# Substitutions in a nanobody against cytochrome C

The target was cytochrome C from Desulfuromonadales: MNKSILFFSLFFLLAVQGQANEAPSLSLGKTLFESTELGSKGKSCQTCHSQGKGLDMIGDFNDEELKDIINACLRDALGGKLISVESQEMVALLAYVRKFQKR

The starting nanobody, numbered sequentially along its chain: QVQLVESGGGLVQAGGSLRLSCAASGRTRGISKMGWFRQAPGKEREFVAVVAVFSDWTDYAHSVKGRFTISRDNAKNTVYLQMNSLKPEDTAVYYCAVTYYRSLTSEPDYWGQGTQVTVSS

Computed backbone of the complex, before any changes:
């Protein structure tokens, strides 16, 4: 006669939800816009674009184009590395920069 | 493709001035910056000046700061180089260059044919 011993492991691992998504943050976008740490030249986006100076024409560009333009300015003016166009950082920067758009 | 047409080169006495122009046509959407390089006989091509299309950002080679001024007219896709206080060392072929915003580097993507600037002493 075989008696099966049922061991139910009662270890309920609390599933730590991995970070599925972080919504774009205007606060993060502002922090990145003002940061002098994005590049090697000690400058920020705000150094050239304080109070949105020169950004009123960005309504001519879709989001994909504007992300590439942001990366070009980061590369050239700040001496920084390109930011992934899908990153939270890029999405936040884009959202913040769009606040200066006048259409 | 993009076409780059330089003009304004020539012969000038030391201490004089010249204004170079470069007009871009054809594929001009997506140009992120326009600038100037130069090449003297027997030397490597060197950076002179650049201006961004999407901001007021400019940069200059140390050897020309305070003497040369770059500017742009975005409506005409044209960049200008005002060269003042010219020295014989400024003698070179001057090349217009453009970089697109999708380029992976800051290096130029396209070059003009060049215009000769000769500064006599």
């Amino acid at each position: 006669m075989n008696k099966s011993i049922l061991f139910f492991s009662l270890f309920f691992l609390l599933a730590v939800q991995g970070q599925a998504n972080e919504a774009p943050s205007l606060s993060l976008g502002k922090t990145l816009f003002e940061s002098t740490e994005l590049g090697s030249k000690g400058k920020s986006c705000q150094t050239c674009h304080s109070q949105g100076k020169g950004l009123d024409m960005i309504g001519d560009f879709n989001d994909e184009e504007l992300k590439d333009i942001i990366n070009a300015c980061l590369r050239d003016a700040l001496g920084g590395k390109l930011i992934s166009v899908e990153s939270q950082e890029m999405v936040a920067l884009l959202a913040y920069v769009r606040k200066f758009q006048k259409r | 493709q993009v076409q780059l047409v330089e003009s304004g080169g020539g012969l000038v006495q030391a201490g004089g001035s010249l204004r170079l122009s470069c007009a871009a046509s054809g594929r001009t959407r997506g140009i992120s910056k326009m600038g100037w390089f130069r090449q003297a006989p027997g030397k490597e091509r060197e950076f002179v000046a650049v201006v961004a299309v999407f901001s007021d950002w400019t940069d200059y080679a140390h050897s020309v700061k305070g003497r040369f001024t770059i500017s742009r007219d975005n409506a005409k896709n044209t960049v200008y180089l005002q060269m003042n206080s010219l020295k014989p060392e400024d003698t070179a072929v001057y090349y217009c260059a453009v970089t697109y915003y999708r380029s992976l580097t800051s290096e130029p993507d396209y070059w003009g044919q060049g215009t000769q600037v000769t500064v006599s002493s």

All structures and outcomes described here are a structural model's predictions, plausible but not verified by experiment.

## F54Y/S55G

The first step changed two neighbours in the binder's CDR2. Phe54 lay against the target's Phe61 and Ile69, while Ser55 only grazed its His49. The variant scored about level with the parent sequence, here the starting design, and was not kept. Tyr54 still met Phe61 but exchanged Ile69 for Met57, and Gly55 had no lasting contact. Trading one hydrophobic partner for another may have been roughly neutral.

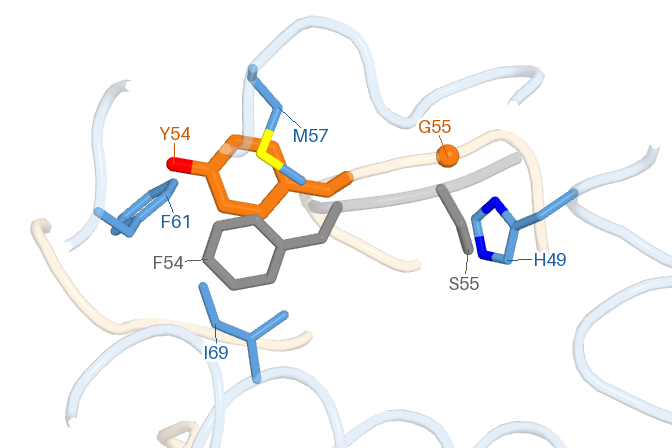
F54Y/S55G, with old side chains in gray, new ones in orange, and target residues His49, Met57, Phe61 and Ile69 in blue. Only one of the repeated predictions is pictured each time, with dashes for its possible hydrogen bonds; the text follows the consensus of the predictions, so the two can differ.

## Y101R

In CDR3, Tyr101 rested on the target's helical Asp68 and Ile69. With arginine there, the design scored above the parent sequence and took its place. Arg101 kept both contacts and added a hydrogen bond from its backbone to the target's Arg75. No salt bridge appeared, so the benefit may have come from a flexible side chain letting the loop settle better than the ring had.

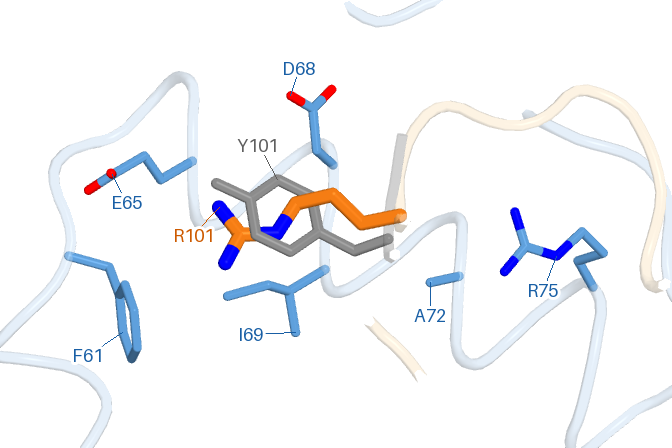
Y101R beside target residues Phe61, Glu65, Asp68, Ile69, Ala72 and Arg75.

## S55A/R101T

This step replaced that new arginine, which touched the target's Asp68, Ile69 and Arg75, along with Ser55 at the edge of its His49. The pair scored above the parent sequence and was carried forward. Thr101 retained the arginine's contacts and also reached Ala72, while Ala55 stayed marginal. Elsewhere, the binder's Asp56 gained a salt bridge to the target's Lys53. Compact threonine plausibly fitted closer to the helix, though the credit could not be divided between the substitutions.

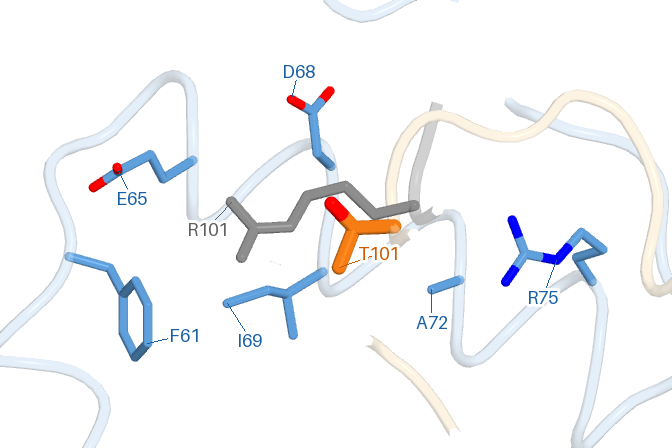
R101T among target residues Phe61, Glu65, Asp68, Ile69, Ala72 and Arg75.

## R29F/T105D

Arg29, in CDR1, formed a salt bridge with the target's Glu65, leaned on Phe61 and hydrogen-bonded to the backbone of Asp60. In CDR3, the backbone of Thr105 bonded to the target's Arg75. Replacing both put the design far below the parent sequence, which stood. Phe29 merely brushed Glu65, as Asp105 did Arg75. The binder's Asp56 also lost its salt bridge, and Thr101 left Ile69. Losing polar contacts in both loops probably loosened the fit.

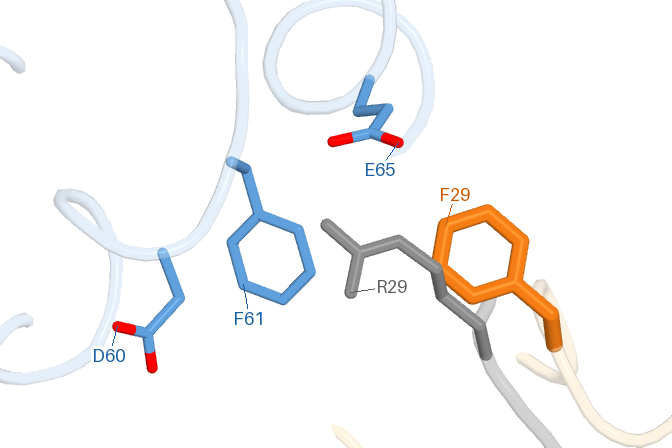
R29F with target residues Asp60, Phe61 and Glu65.

## S32R/T105L

Both binder residues here hydrogen-bonded to the target's Arg75: Ser32 from CDR1, and Thr105 through its backbone. The result scored far below the parent sequence and was dropped. The model could not place this binder reliably, so its contacts were unknown. An arginine beside Arg75 could have brought crowding and repulsion, but the leucine might also have contributed.

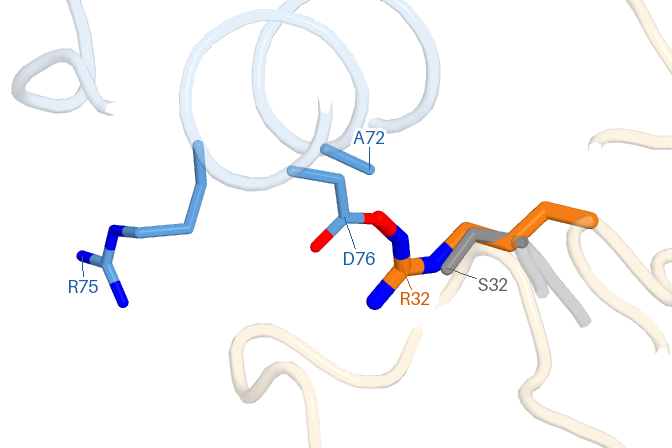
S32R near target residues Ala72, Arg75 and Asp76.

## R29V

Next, Arg29 alone was changed, putting valine where it had engaged the target's Asp60, Phe61 and Glu65. This variant scored far below the parent sequence and was discarded. Val29 made no persistent contact with the target. A short, nonpolar side chain offered neither arginine's reach nor its charge, which probably explained the loss.

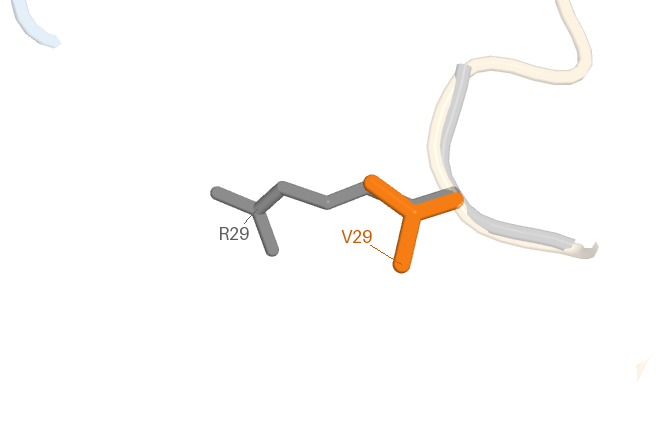
R29V, with the old binder overlaid on the new pose and no target residue near enough to draw.

## R29Y/L104M

Tyrosine was then tried in place of Arg29 and its links to the target's Asp60, Phe61 and Glu65. The accompanying substitution replaced Leu104 of CDR3, which skimmed the target's Arg75 and Leu82. Together they scored far below the parent sequence and were not retained. Tyr29 hydrogen-bonded to Glu65, Met104 settled against Leu82, and the binder's Ser106 came to rest on Arg75, but Asp56 lost its salt bridge. These new contacts apparently could not make up for the charged pairs that had gone.

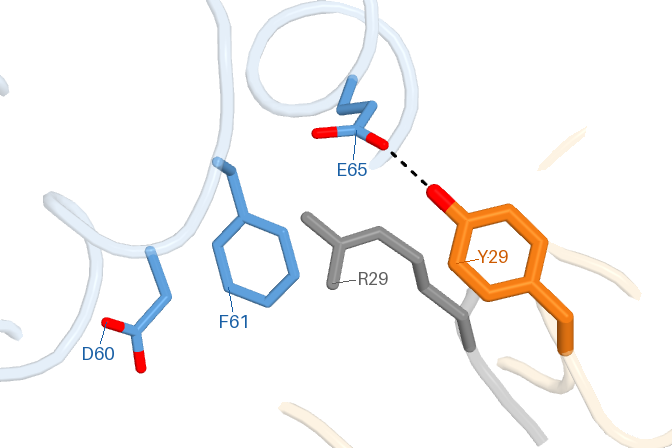
R29Y alongside target residues Asp60, Phe61 and Glu65.

## R29N

Asparagine offered a polar but neutral substitute for Arg29, the partner of the target's Asp60, Phe61 and Glu65. It scored far below the parent sequence, which stayed in place. Asn29 found no stable partner, the binder's Asp56 parted from Lys53, and its Thr101 from Ile69. Those losses in other loops suggested that the arginine helped position the whole nanobody.

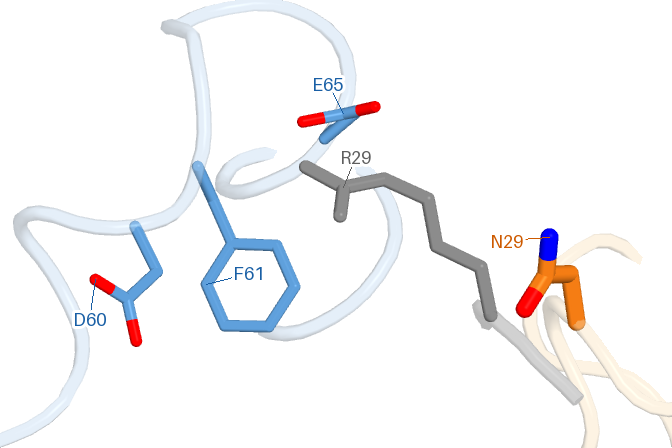
R29N and target residues Asp60, Phe61 and Glu65.

## R29P/F54W

This step altered two binder residues that shared the target's Phe61: Arg29, which also held Asp60 and Glu65, and Phe54, which also touched Ile69. Scoring far below the parent sequence, the pair was set aside. Pro29 had no steady contact, and Trp54 kept only Ile69. The binder's Asp56 lost its salt bridge, and Thr101 lost Ala72. Removing the arginine could have been enough to explain this, so tryptophan's own effect remained unclear.

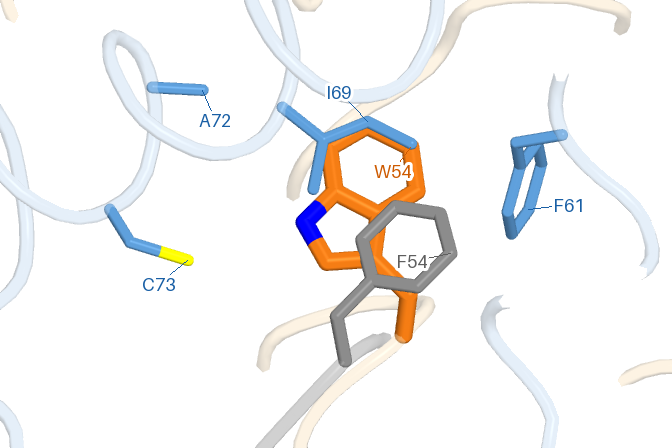
F54W with target residues Phe61, Ile69, Ala72 and Cys73.

## S32R/S106R

Two binder serines became arginines. Ser32 had hydrogen-bonded to the target's Arg75, and Ser106, in CDR3, to its Asp76. The design scored far below the parent sequence and went no further. No trustworthy placement emerged. Both variants carrying Arg32 had now behaved this way, which cast suspicion on it, although neither tested it alone.

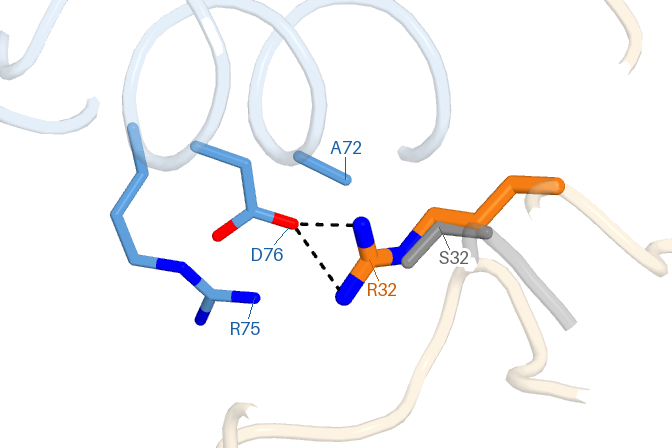
S32R beside target residues Ala72, Arg75 and Asp76.

## S32E

Here Ser32, the hydrogen-bond partner of the target's Arg75, was changed by itself to glutamate. The substitution scored far below the parent sequence and was rejected. Again the binder's position was too uncertain to read contacts from. Glutamate might have paired with Arg75, but the target's acidic Asp76 lay next door. With long side chains of either charge faring poorly, limited room was a reasonable inference.

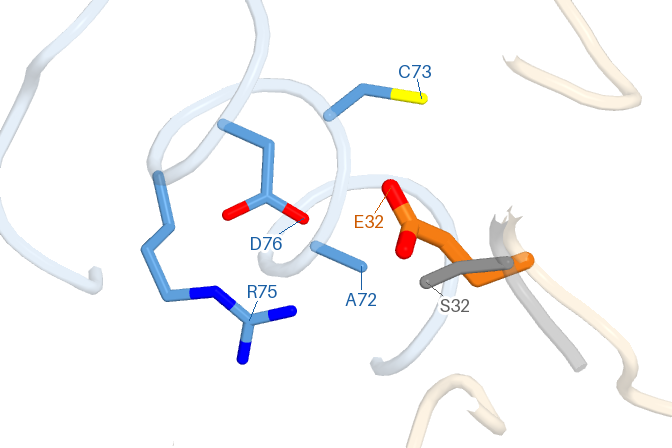
S32E among target residues Ala72, Cys73, Arg75 and Asp76.

## T101F

The binder's Thr101 sat against the target's Asp68, Ile69 and Ala72, with its backbone bonded to Arg75. Phenylalanine in its place scored far below the parent sequence, so threonine stayed. Phe101 kept all the same partners, and the contacts therefore did not explain the drop. A bulky ring may have fitted awkwardly, consistent with the earlier gain on replacing tyrosine.

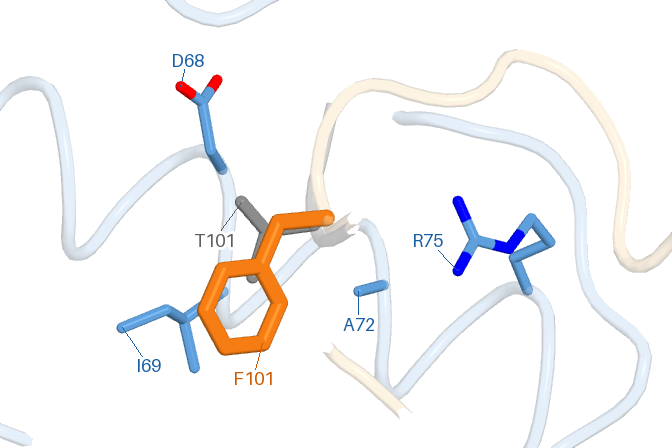
T101F against target residues Asp68, Ile69, Ala72 and Arg75.

## T101Q/S103R

Within CDR3, Thr101 and Ser103 both made backbone hydrogen bonds to the target's Arg75, and Thr101 also touched Asp68, Ile69 and Ala72. The double substitution scored far below the parent sequence and was abandoned. The model gave no dependable arrangement of the complex. Longer side chains, one of them positive, may have disturbed the loop around Arg75, but neither could be singled out.

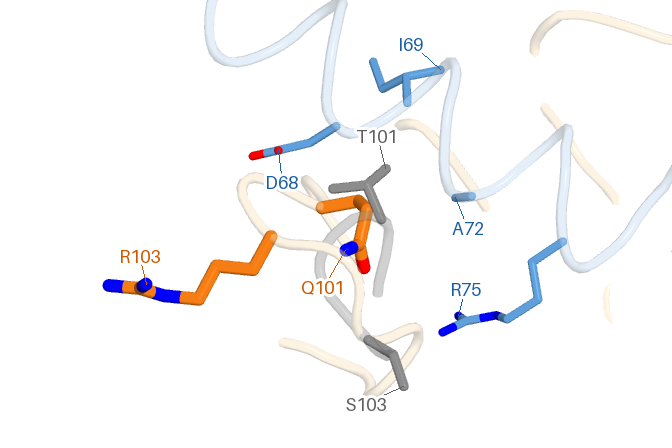
T101Q/S103R with target residues Asp68, Ile69, Ala72 and Arg75.

## K33A/L104G

The binder's Lys33, in CDR1, lay against the target's Asp76 and formed a salt bridge with it, whereas Leu104 only brushed Arg75 and Leu82. Trimming both gave a design that scored far below the parent sequence and was not kept. Ala33 hardly reached Asp76, and Gly104 retained just a faint contact with Arg75. The missing salt bridge was the likelier cause, though glycine could also have loosened CDR3.

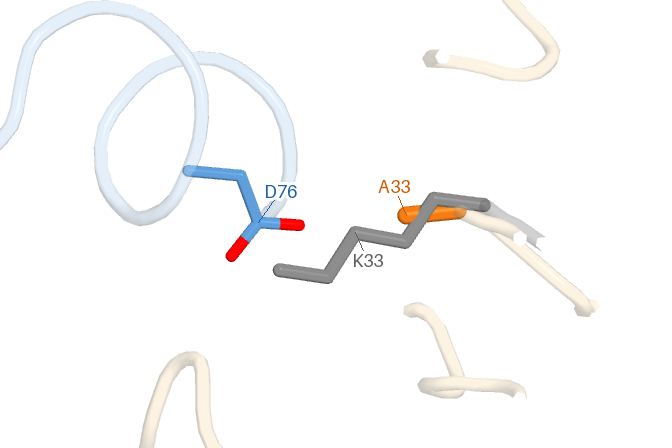
K33A opposite the target's Asp76.

## G30S/S106G

Gly30, in CDR1, had no regular contact with the target, while the binder's Ser106 hydrogen-bonded to Asp76. This pair scored above the parent sequence and replaced it. Ser30 likewise made no steady contact, and Gly106 only skimmed Arg75 and Asp76. The binder's Lys33 also came close to the like-charged Arg75. These contacts did not account for the gain, which may have reflected a change in the shape or flexibility of either loop.

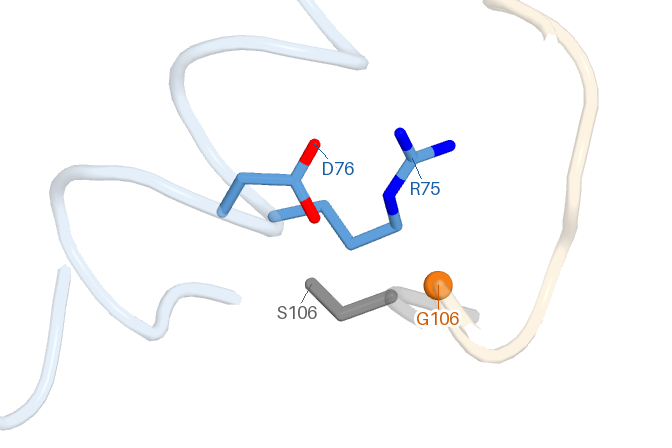
S106G near target residues Arg75 and Asp76.

## A52G

Ala52, in CDR2, had no sustained contact with the target. With glycine there, the design scored about even with the parent sequence, which was retained. Gly52 also stayed clear of the target, so removing this methyl group apparently mattered little.

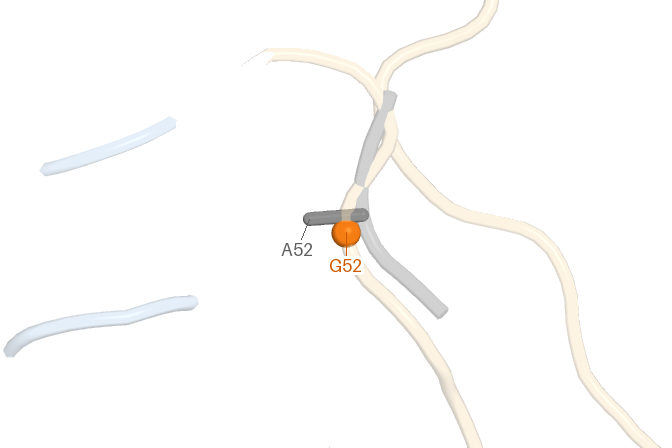
A52G, with no target residue within drawing distance.

## K33Q

The binder's Lys33 now combined close contact and a salt bridge to the target's Asp76 with proximity to the positive Arg75. Neutral glutamine scored below the parent sequence and was not adopted. Gln33 still lay against Asp76 and hydrogen-bonded to it. The salt bridge thus seemed worth more than any relief from repulsion by Arg75.

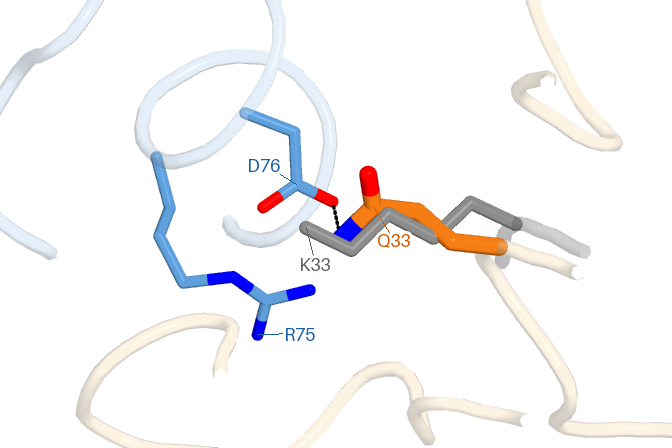
K33Q beside target residues Arg75 and Asp76.

## S32T/D56E

Each of these substitutions added a single carbon. Ser32 hydrogen-bonded to the target's Arg75, and Asp56, in CDR2, by now only grazed its Cys48 and Lys53. The variant scored far below the parent sequence and was dropped. Thr32 touched Ala72 but lost the bond to Arg75, while Glu56 lay against Lys53 in a salt bridge. The binder's Lys33 was no longer near Arg75. Since the other changes looked favorable, the lost bond at position 32 was the leading suspect, though it was not isolated.

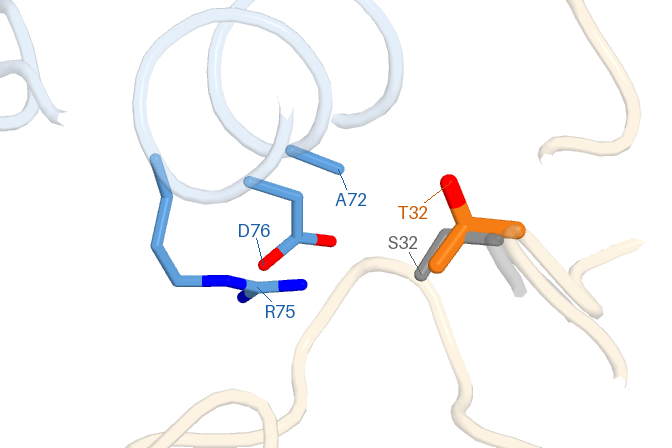
S32T with target residues Ala72, Arg75 and Asp76.

## R29D

Aspartate reversed the charge of the binder's Arg29, which still engaged the target's Asp60, Phe61 and Glu65. It scored far below the parent sequence, and arginine remained. Asp29 held no contact, and the binder's Thr101 lost Ala72. A short acid was presumably ill suited to this acidic patch, but neutral replacements had also fared poorly, so the absence of arginine was probably the main problem.

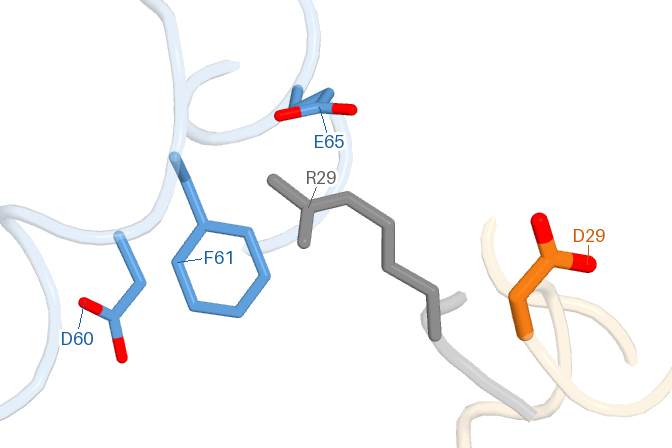
R29D with target residues Asp60, Phe61 and Glu65.

## The final design and what the target favored

The best design overall carried G30S, S55A, Y101T and S106G. It scored far above the start, and its predicted interface was moderately confident.

Its sequence was: QVQLVESGGGLVQAGGSLRLSCAASGRTRSISKMGWFRQAPGKEREFVAVVAVFADWTDYAHSVKGRFTISRDNAKNTVYLQMNSLKPEDTAVYYCAVTYTRSLTGEPDYWGQGTQVTVSS

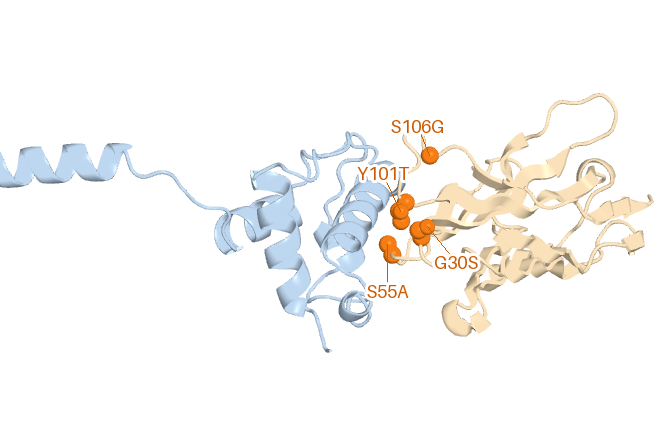
The whole final complex, with the target in pale blue, the binder in pale orange, and side chains that differ from the start as orange spheres.

The predictions favored positive binder side chains facing the target's acidic residues. Arg29 paired with Glu65 while reaching Asp60 and Phe61, and every variant lacking it scored far lower. Lys33 did better than glutamine opposite Asp76. Arg102, never varied, formed salt bridges with Glu64 and Asp68.

Around the target's Arg75, the model favored a small hydrogen-bonding serine at binder position 32, together with backbone bonds from Tyr100, Thr101 and Ser103. At position 101, the best design placed compact threonine against the target's Asp68, Ile69 and Ala72. The binder's aromatic residues supplied further packing: Phe54 against Phe61 and Ile69, and the untested Trp57 against Asp76 and Ala77.

The predictions argued against replacing the binder's Arg29, neutralizing Lys33, enlarging Ser32, or putting an aromatic ring at position 101. They favored preserving those salt bridges and the close fit around the target's Arg75 over adding contacts at the margins.